# Mutating a nanobody against YfiO

Target, the outer membrane protein assembly complex subunit YfiO from Enterobacterales (possibly a single domain): MPQSVLFFLKNRLAKYELSVAKFYTKRGAYVAVINRVEQMMRDYPDTEATREALVYMENAYKKLGLTQEADKVASLIAANPA

Starting nanobody, numbered sequentially along the chain like the target: QVQLVESGGGLVQPGGSLRLSCAASRSISDHFEMGWYRQAPGKERESVASHYGGIFILYADSVKGRFTISRDNAKNTVYLQMNSLKPEDTAVYYCTTQKRGSPERSWGQGTQVTVSS

Structure prediction before any mutation:
Amino acid sequence: MPQSVLFFLKNRLAKYELSVAKFYTKRGAYVAVINRVEQMMRDYPDTEATREALVYMENAYKKLGLTQEADKVASLIAANPA
Amino acid sequence: QVQLVESGGGLVQPGGSLRLSCAASRSISDHFEMGWYRQAPGKERESVASHYGGIFILYADSVKGRFTISRDNAKNTVYLQMNSLKPEDTAVYYCTTQKRGSPERSWGQGTQVTVSS
């Protein structure tokens, strides 16, 4: 498979996963948000959608009261700007 | 449930190097965050390095450029290569992981690193 087609498919799949993370955020299912974003970081690491998803992950940790984990994600966001 | 066992600590002179290893009792596939924390006497435990998979790696500012985290999922092992060690790196180093679907962390028992002339 050509690399350009693989890149396009990965970006499309990552955008879909981002929409799922957004859905879970609206429902208050914060552990599910973290799980989805962790999967995106593994499967689609170098995509715009995954970088945006880190914002949702940080919010999810905050909502769960996991401040140290949220601060680490905030640092990770700063290290990987859009 | 993952059990974590650290090794590779010891006494080293300033400027020296150590490689810490952390063996996991079961698969630590890419969906687990793996990391190293350290705690010096009288101080709070602090994050040293975190590996979230792929390109997502975070280091404490105090160790950037000197420490390198890596993971080998086939061996269920995470490593911390520590170069240019300083006396302020003296601490107990803990391996940690956060499994998928849980905010709960697993911790190793720790390994002592002492940097002294």

All structures and outcomes here were computational predictions, with nothing measured at the bench.

## Round 1: Y52K

Assessed Y52K; the binder was predicted to underperform the starting design. In the binder's CDR2, Tyr52 had rested against target Met41 and Leu76. With lysine there, the complex could not be placed reliably, perhaps because a charged tip suited that hydrophobic patch poorly. The starting sequence remained the working design.

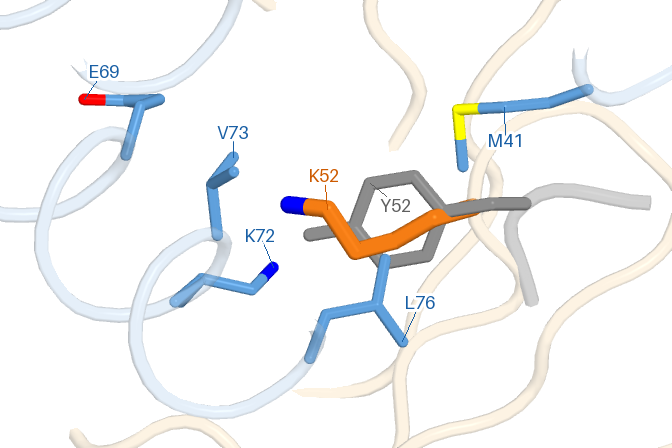
Y52K laid onto the earlier pose, with the old side chain gray, the new one orange, and target Met41, Glu69, Lys72, Val73 and Leu76 blue. These views use one predicted model apiece and draw its polar contacts as dashes; only those that persist from model to model count as bonds in the text.

## Round 2: S50D

The S50D variant brought no predicted gain or loss and was not kept. Binder Ser50 in CDR2 had hydrogen-bonded to target Lys72, and aspartate turned that into a salt bridge. The cost of stripping water from a carboxylate may have offset the added attraction.

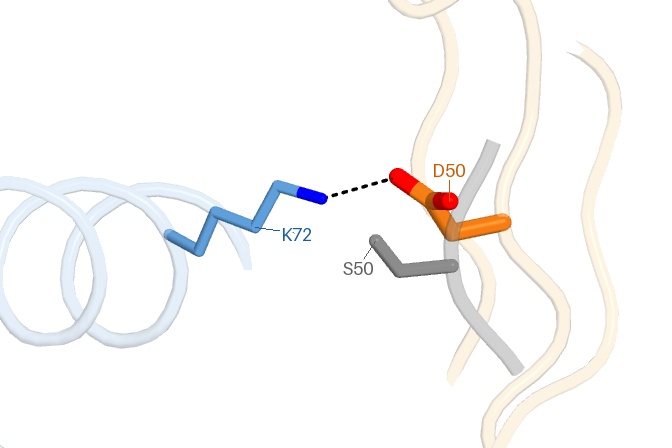
S50D beside target Lys72.

## Round 3: Y52E+Q98V

Note on Y52E+Q98V: predicted affinity weakened, and the pair was dropped. Binder Tyr52 had covered target Met41 and Leu76, whereas Gln98 in CDR3 only grazed target Tyr61 and Glu69. No dependable pose emerged. Charge at position 52 was again a plausible cause, though the two mutations were not separated.

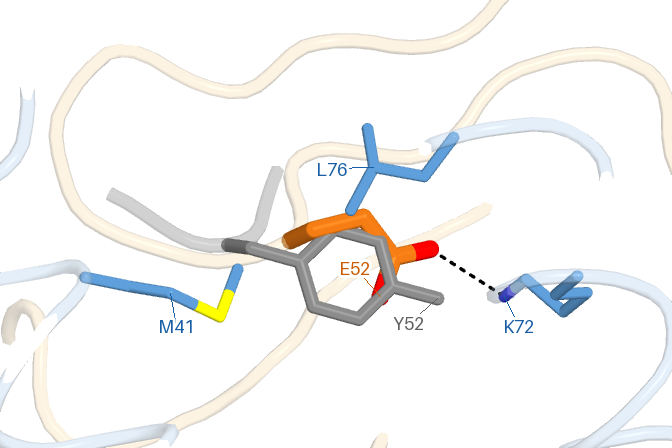
Y52E with target Met41, Lys72 and Leu76.

## Round 4: S50N+Y52L+S102Q+P103I

The outcome of S50N+Y52L+S102Q+P103I was a less stable modelled complex, so none was kept. The mutations replaced the binder's Ser50 hydroxyl, its Tyr52 ring and CDR3 Pro103, which had leaned on target Leu66; Ser102 had lacked a consistent partner. The variant's placement was too uncertain to assign blame.

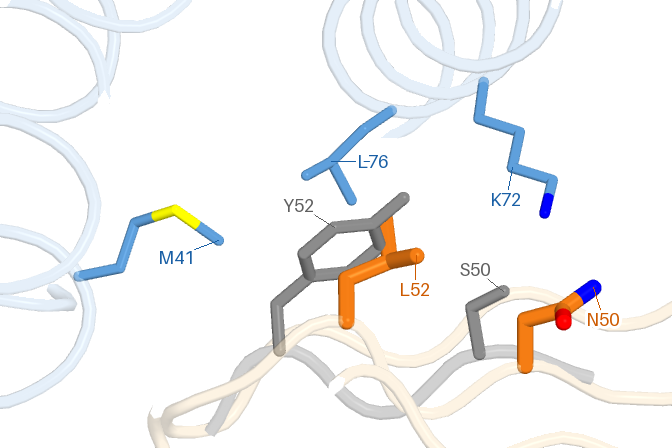
Y52L and S50N with target Met41, Lys72 and Leu76.

## Round 5: Y52F+F56W

Predicted binding under Y52F+F56W was greatly improved, and this became the working design. Binder Phe52 lay against target Lys72 and Leu76, where tyrosine had met Met41 and Leu76. Also in CDR2, Trp56 retained the old ring's contacts with target Met41, Pro45, Thr50, Leu76 and Asn80, reached Leu54, and hydrogen-bonded to the Met41 backbone.

The larger indole, with its NH donor, probably filled this site better, although neither mutation was tested alone. Elsewhere, binder Glu33 settled against target Lys72, and binder Gln98 gained a hydrogen bond to target Glu69 as binder Arg105 lost its salt bridge there.

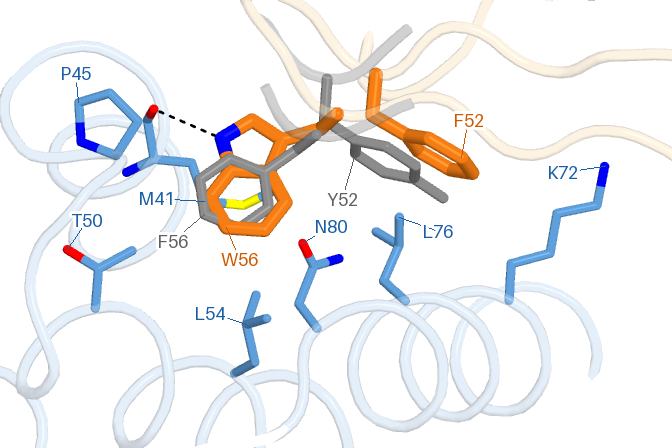
F56W and Y52F with target Met41, Pro45, Thr50, Leu54, Lys72, Leu76 and Asn80.

## Round 6: L58I+Q98L

Assessed L58I+Q98L; the binder was predicted to perform like the working design, which stayed in place. In CDR2, Ile58 kept leucine's contacts with target Ser75 and Leu76 and added Lys72, which binder Tyr37 now also pressed against. Binder Leu98 gave up glutamine's hydrogen bond to target Glu69. The gains and losses may have cancelled.

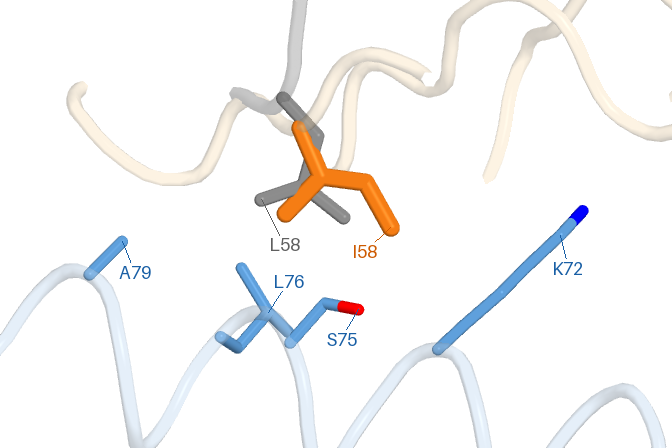
L58I with target Lys72, Ser75, Leu76 and Ala79.

## Round 7: F52L+I55V+I57L+P103D

The F52L+I55V+I57L+P103D variant was predicted to bind far worse and was dropped. Binder Phe52 had contacted target Lys72 and Leu76, Ile55 had sat on target Pro45, and Ile57 had brushed target Leu76. No credible pose remained. Losing the ring, or putting the charged binder Asp103 near target Leu66, could have been responsible.

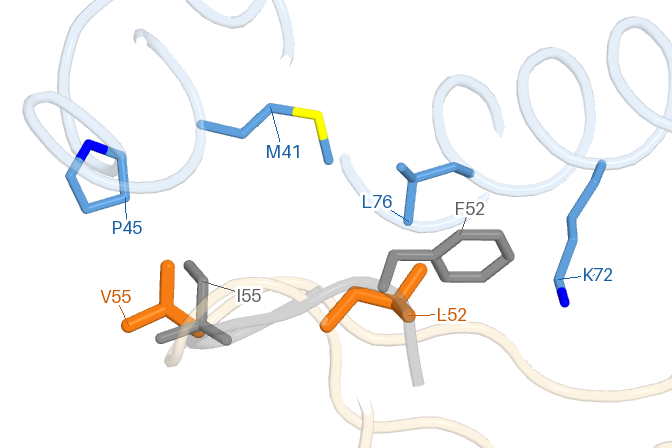
F52L and I55V with target Met41, Pro45, Lys72 and Leu76.

## Round 8: S50T+I57T

Note on S50T+I57T: computed affinity fell sharply, and the pair was discarded. Binder Thr50 still hydrogen-bonded to target Lys72, and Thr57 still skimmed target Leu76. Binder Glu33 lost its packing against that lysine, while Arg105 regained its salt bridge to target Glu69. These modest changes did not explain so large a drop.

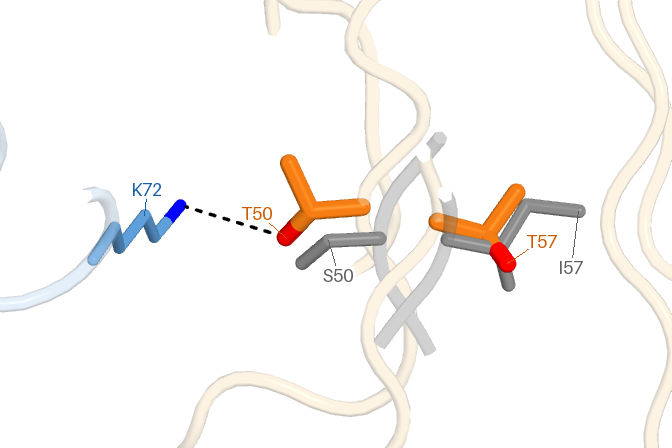
S50T and I57T with target Lys72.

## Round 9: W56I+L58Y+Q98H+R100M

W56I+L58Y+Q98H+R100M strongly destabilized the modelled complex and was not kept. The binder lost the extensively packed Trp56 indole and CDR3 Arg100, which had lain along target Ile34, Asn35 and Glu38 and paired with that glutamate. The contacts of binder Leu58 and Gln98 were also at stake. Without a trustworthy pose, the loss could not be apportioned.

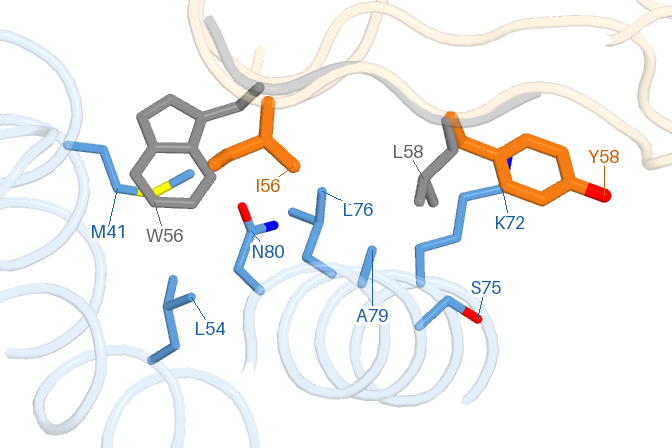
W56I and L58Y laid onto the earlier pose, with target Met41, Leu54, Lys72, Ser75, Leu76, Ala79 and Asn80.

## Round 10: L58V

Predicted binding under L58V was severely impaired, so leucine stayed. Binder Val58 still touched target Ser75 and Leu76, but the hydrogen bond from binder Gln98 to target Glu69 disappeared. The shorter side chain may have altered how the binder sat, though the contacts hardly accounted for the size of the effect.

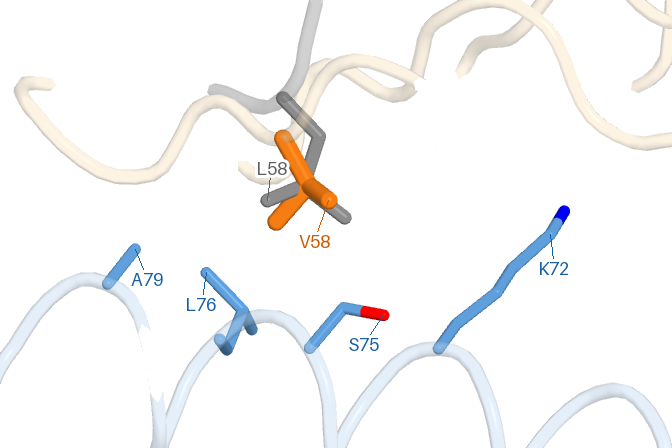
L58V with target Lys72, Ser75, Leu76 and Ala79.

## Round 11: R105E

Assessed R105E; the binder was predicted to fall far short of the working design and was set aside. Arg105 in CDR3 had been near the similarly charged target Lys72, so a reversal might have helped. Yet Glu105 only grazed target Gln68 and Lys72, and binder Ser50 lost its hydrogen bond to the lysine. Disturbing that polar network may have outweighed any relief from repulsion.

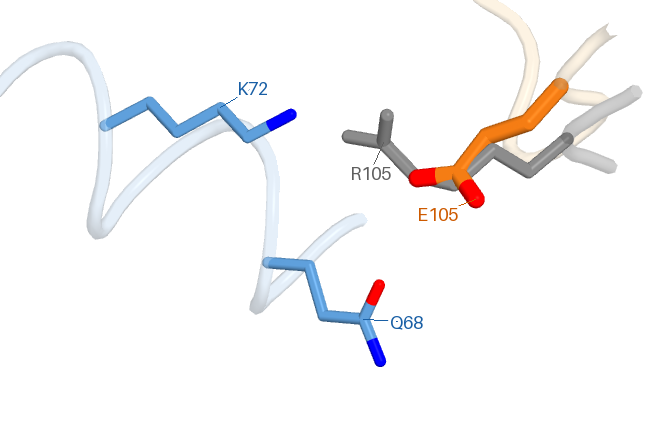
R105E with target Gln68 and Lys72.

## Round 12: I55R+L58V+Q98R+P103L

The I55R+L58V+Q98R+P103L variant was predicted to bind better and became the working design. Binder Arg55 exchanged packing on target Pro45 for a salt bridge with Asp46, despite nearby target Arg51. Binder Arg98 left target Glu69 for a salt bridge with Glu38 and a hydrogen bond to Tyr61. Binder Val58 and Leu103 kept their predecessors' partners.

The pose also shifted. Binder Arg100 gave up its salt bridge to target Glu38 and lay against Arg42, binder Tyr37 replaced Glu33 in packing against target Lys72, and Glu33 neared the like-charged target Glu69. The new seating may have accommodated Val58, or the other mutations may have outweighed its cost.

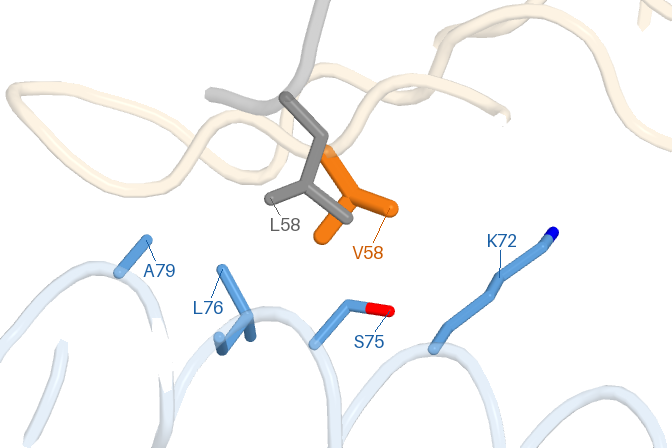
L58V near target Lys72, Ser75, Leu76 and Ala79.

## Round 13: F32Y+F52N

Note on F32Y+F52N: expected affinity weakened greatly, and neither was retained. Phe32 in CDR1 had nestled against target Glu38, Met41 and Met57, but Tyr32 found no lasting contact. Binder Asn52 lost the ring's packing on target Lys72 and Leu76 and scarcely reached Met41. Hydrogen bonds from binder Ser50 and Gly101 also vanished. Both mutations added polarity at largely hydrophobic sites, a likely mismatch.

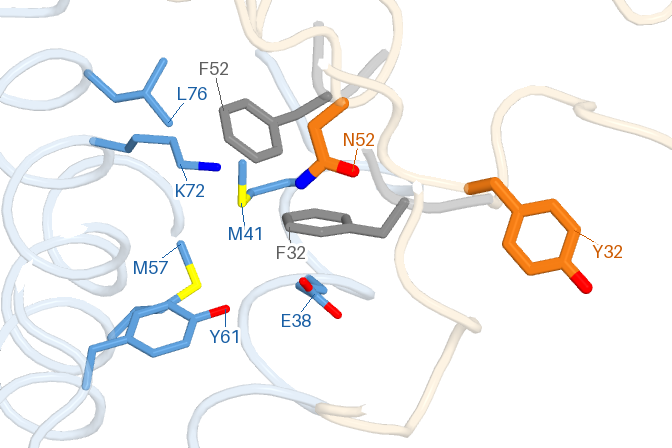
F32Y and F52N with target Glu38, Met41, Met57, Tyr61, Lys72 and Leu76.

## Round 14: S50M

The outcome of S50M was a much less stable predicted complex, so serine stayed. Binder Ser50 had both hydrogen-bonded to and packed against target Lys72. Methionine made only glancing contact, and framework Tyr37 lost its packing on the same lysine. A long nonpolar side chain probably crowded the site while offering the amino group little.

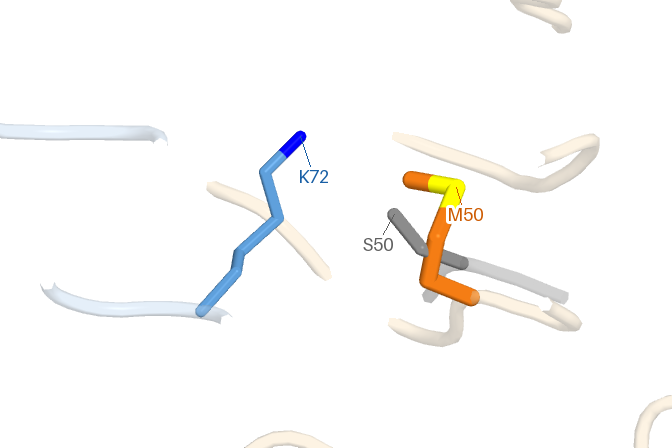
S50M beside target Lys72.

## Round 15: F32H+E33Y

Modelled binding under F32H+E33Y was heavily impaired, and the pair was rejected. These CDR1 mutations replaced the phenyl ring on target Glu38, Met41 and Met57 and removed the carboxylate paired with target Lys72. Either could have mattered, but no reliable pose was available to distinguish them.

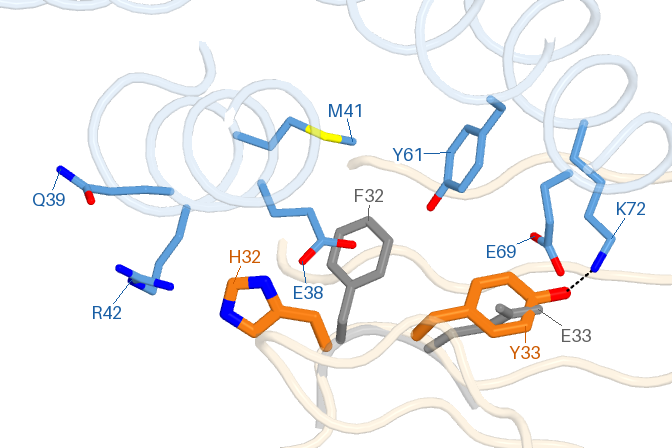
F32H and E33Y with target Glu38, Gln39, Met41, Arg42, Tyr61, Glu69 and Lys72.

## Round 16: R100S

Assessed R100S; the binder was predicted to match the working design, and arginine was retained. Binder Arg100 had hydrogen-bonded to the backbone of target Glu38 while lying against the positive Arg42. Serine hardly reached either. Lost contact and relieved repulsion may have balanced out.

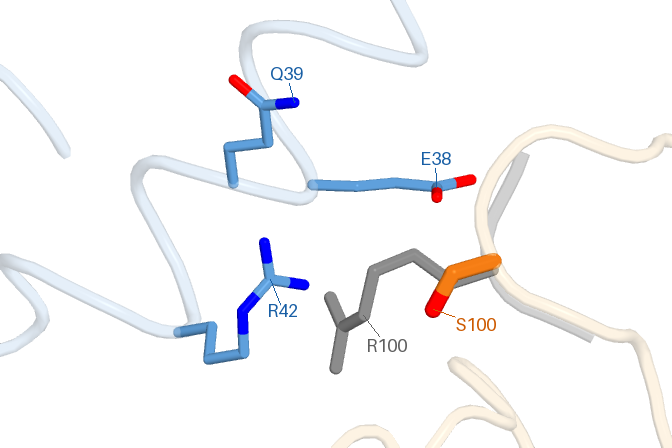
R100S with target Glu38, Gln39 and Arg42.

## Round 17: R98I

The R98I variant was a keeper, predicted to bind better, and became the working design. Binder Arg98 had formed a salt bridge with target Glu38 and a hydrogen bond to Tyr61, yet Ile98 had no persistent target partner. Binder Tyr37 gained a hydrogen bond to target Gln68. The benefit was presumably indirect, perhaps from a better-seated CDR3 or from no longer having to desolvate arginine.

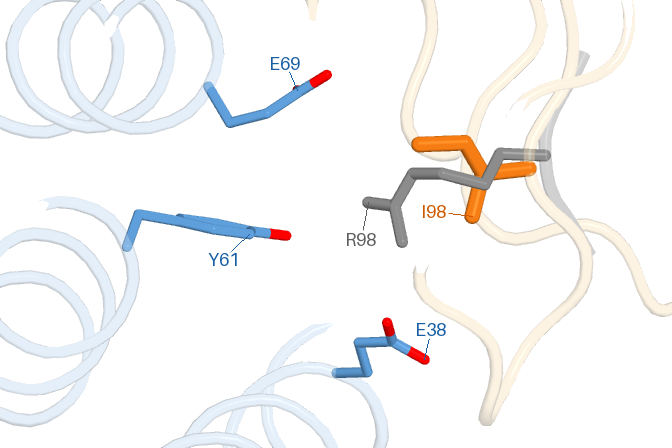
R98I with target Glu38, Tyr61 and Glu69.

## Round 18: F32D+S50V+V58I+S102R

Note on F32D+S50V+V58I+S102R: predicted affinity dropped steeply, and the set was discarded. Binder Asp32 lost the ring's packing, Val50 could not hydrogen-bond to target Lys72, and binder Tyr37 let go of target Gln68 and Lys72. Binder Ile58 preserved valine's contacts, and Arg102 found no stable partner. Positions 32 and 50 were therefore the likelier causes.

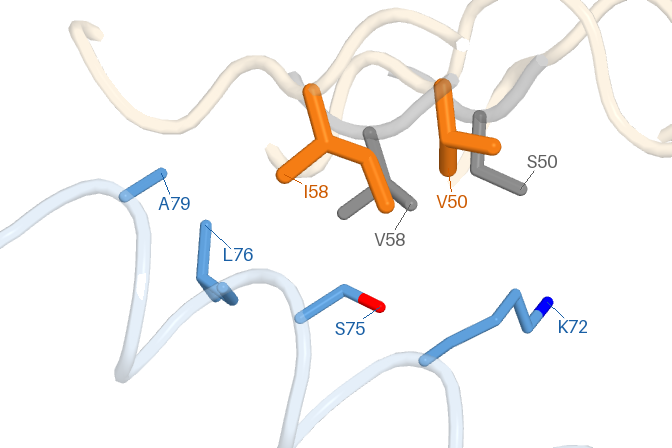
V58I and S50V with target Lys72, Ser75, Leu76 and Ala79.

## Round 19: W56Y+I98R

W56Y+I98R destabilized the computed complex and was not adopted. Binder Tyr56 no longer reached target Thr50 or Leu54, and its hydrogen bond went to the backbone of Pro45 instead of Met41. Binder Arg98 bonded to target Tyr61 and Glu69, while hydrogen bonds from binder Tyr37 to target Gln68 and binder Arg55 to target Asn80 were lost. Undoing R98I could alone explain the decline, leaving tyrosine's effect uncertain.

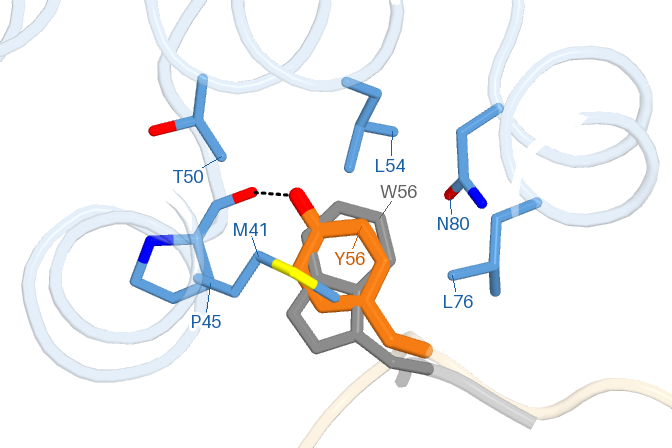
W56Y with target Met41, Pro45, Thr50, Leu54, Leu76 and Asn80.

## Y52F+I55R+F56W+L58V+Q98I+P103L

The best design came from round 17 and was predicted to bind far better than the start, with a confidently modelled interface.

Its sequence: QVQLVESGGGLVQPGGSLRLSCAASRSISDHFEMGWYRQAPGKERESVASHFGGRWIVYADSVKGRFTISRDNAKNTVYLQMNSLKPEDTAVYYCTTIKRGSLERSWGQGTQVTVSS

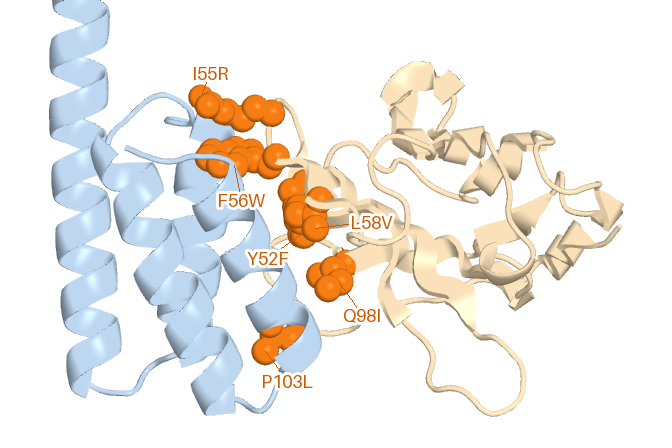
The whole final complex, with the target pale blue, the binder pale orange and side chains that differ from the start as orange spheres.

## What the predictions favored

The predictions favored aromatic binder residues on the hydrophobic surface around target Met41 and Leu76: Phe32, Phe52 and Trp56, the last also donating a hydrogen bond to the target backbone. Aliphatic side chains at binder positions 58 and 103 covered target Ser75 and Leu76, and Ile34 and Leu66, respectively, although L58V was costly alone and advanced only in combination.

Target Lys72 was best served by a polar surround of binder Glu33, Tyr37 and a small hydrogen-bond acceptor at position 50, serine or aspartate. Binder Arg55 and Arg105 paired with target Asp46 and Glu69 despite nearby positive charges. Position 100 tolerated serine, and position 98 did better with isoleucine than with a salt-bridging arginine.

The predictions argued against lysine at binder position 52, methionine at 50 and charge reversal at 105. Less directly, since the mutations came in groups, they also disfavored other nonaromatic residues at 52, more polar residues at 32 and beta-branched side chains at 50.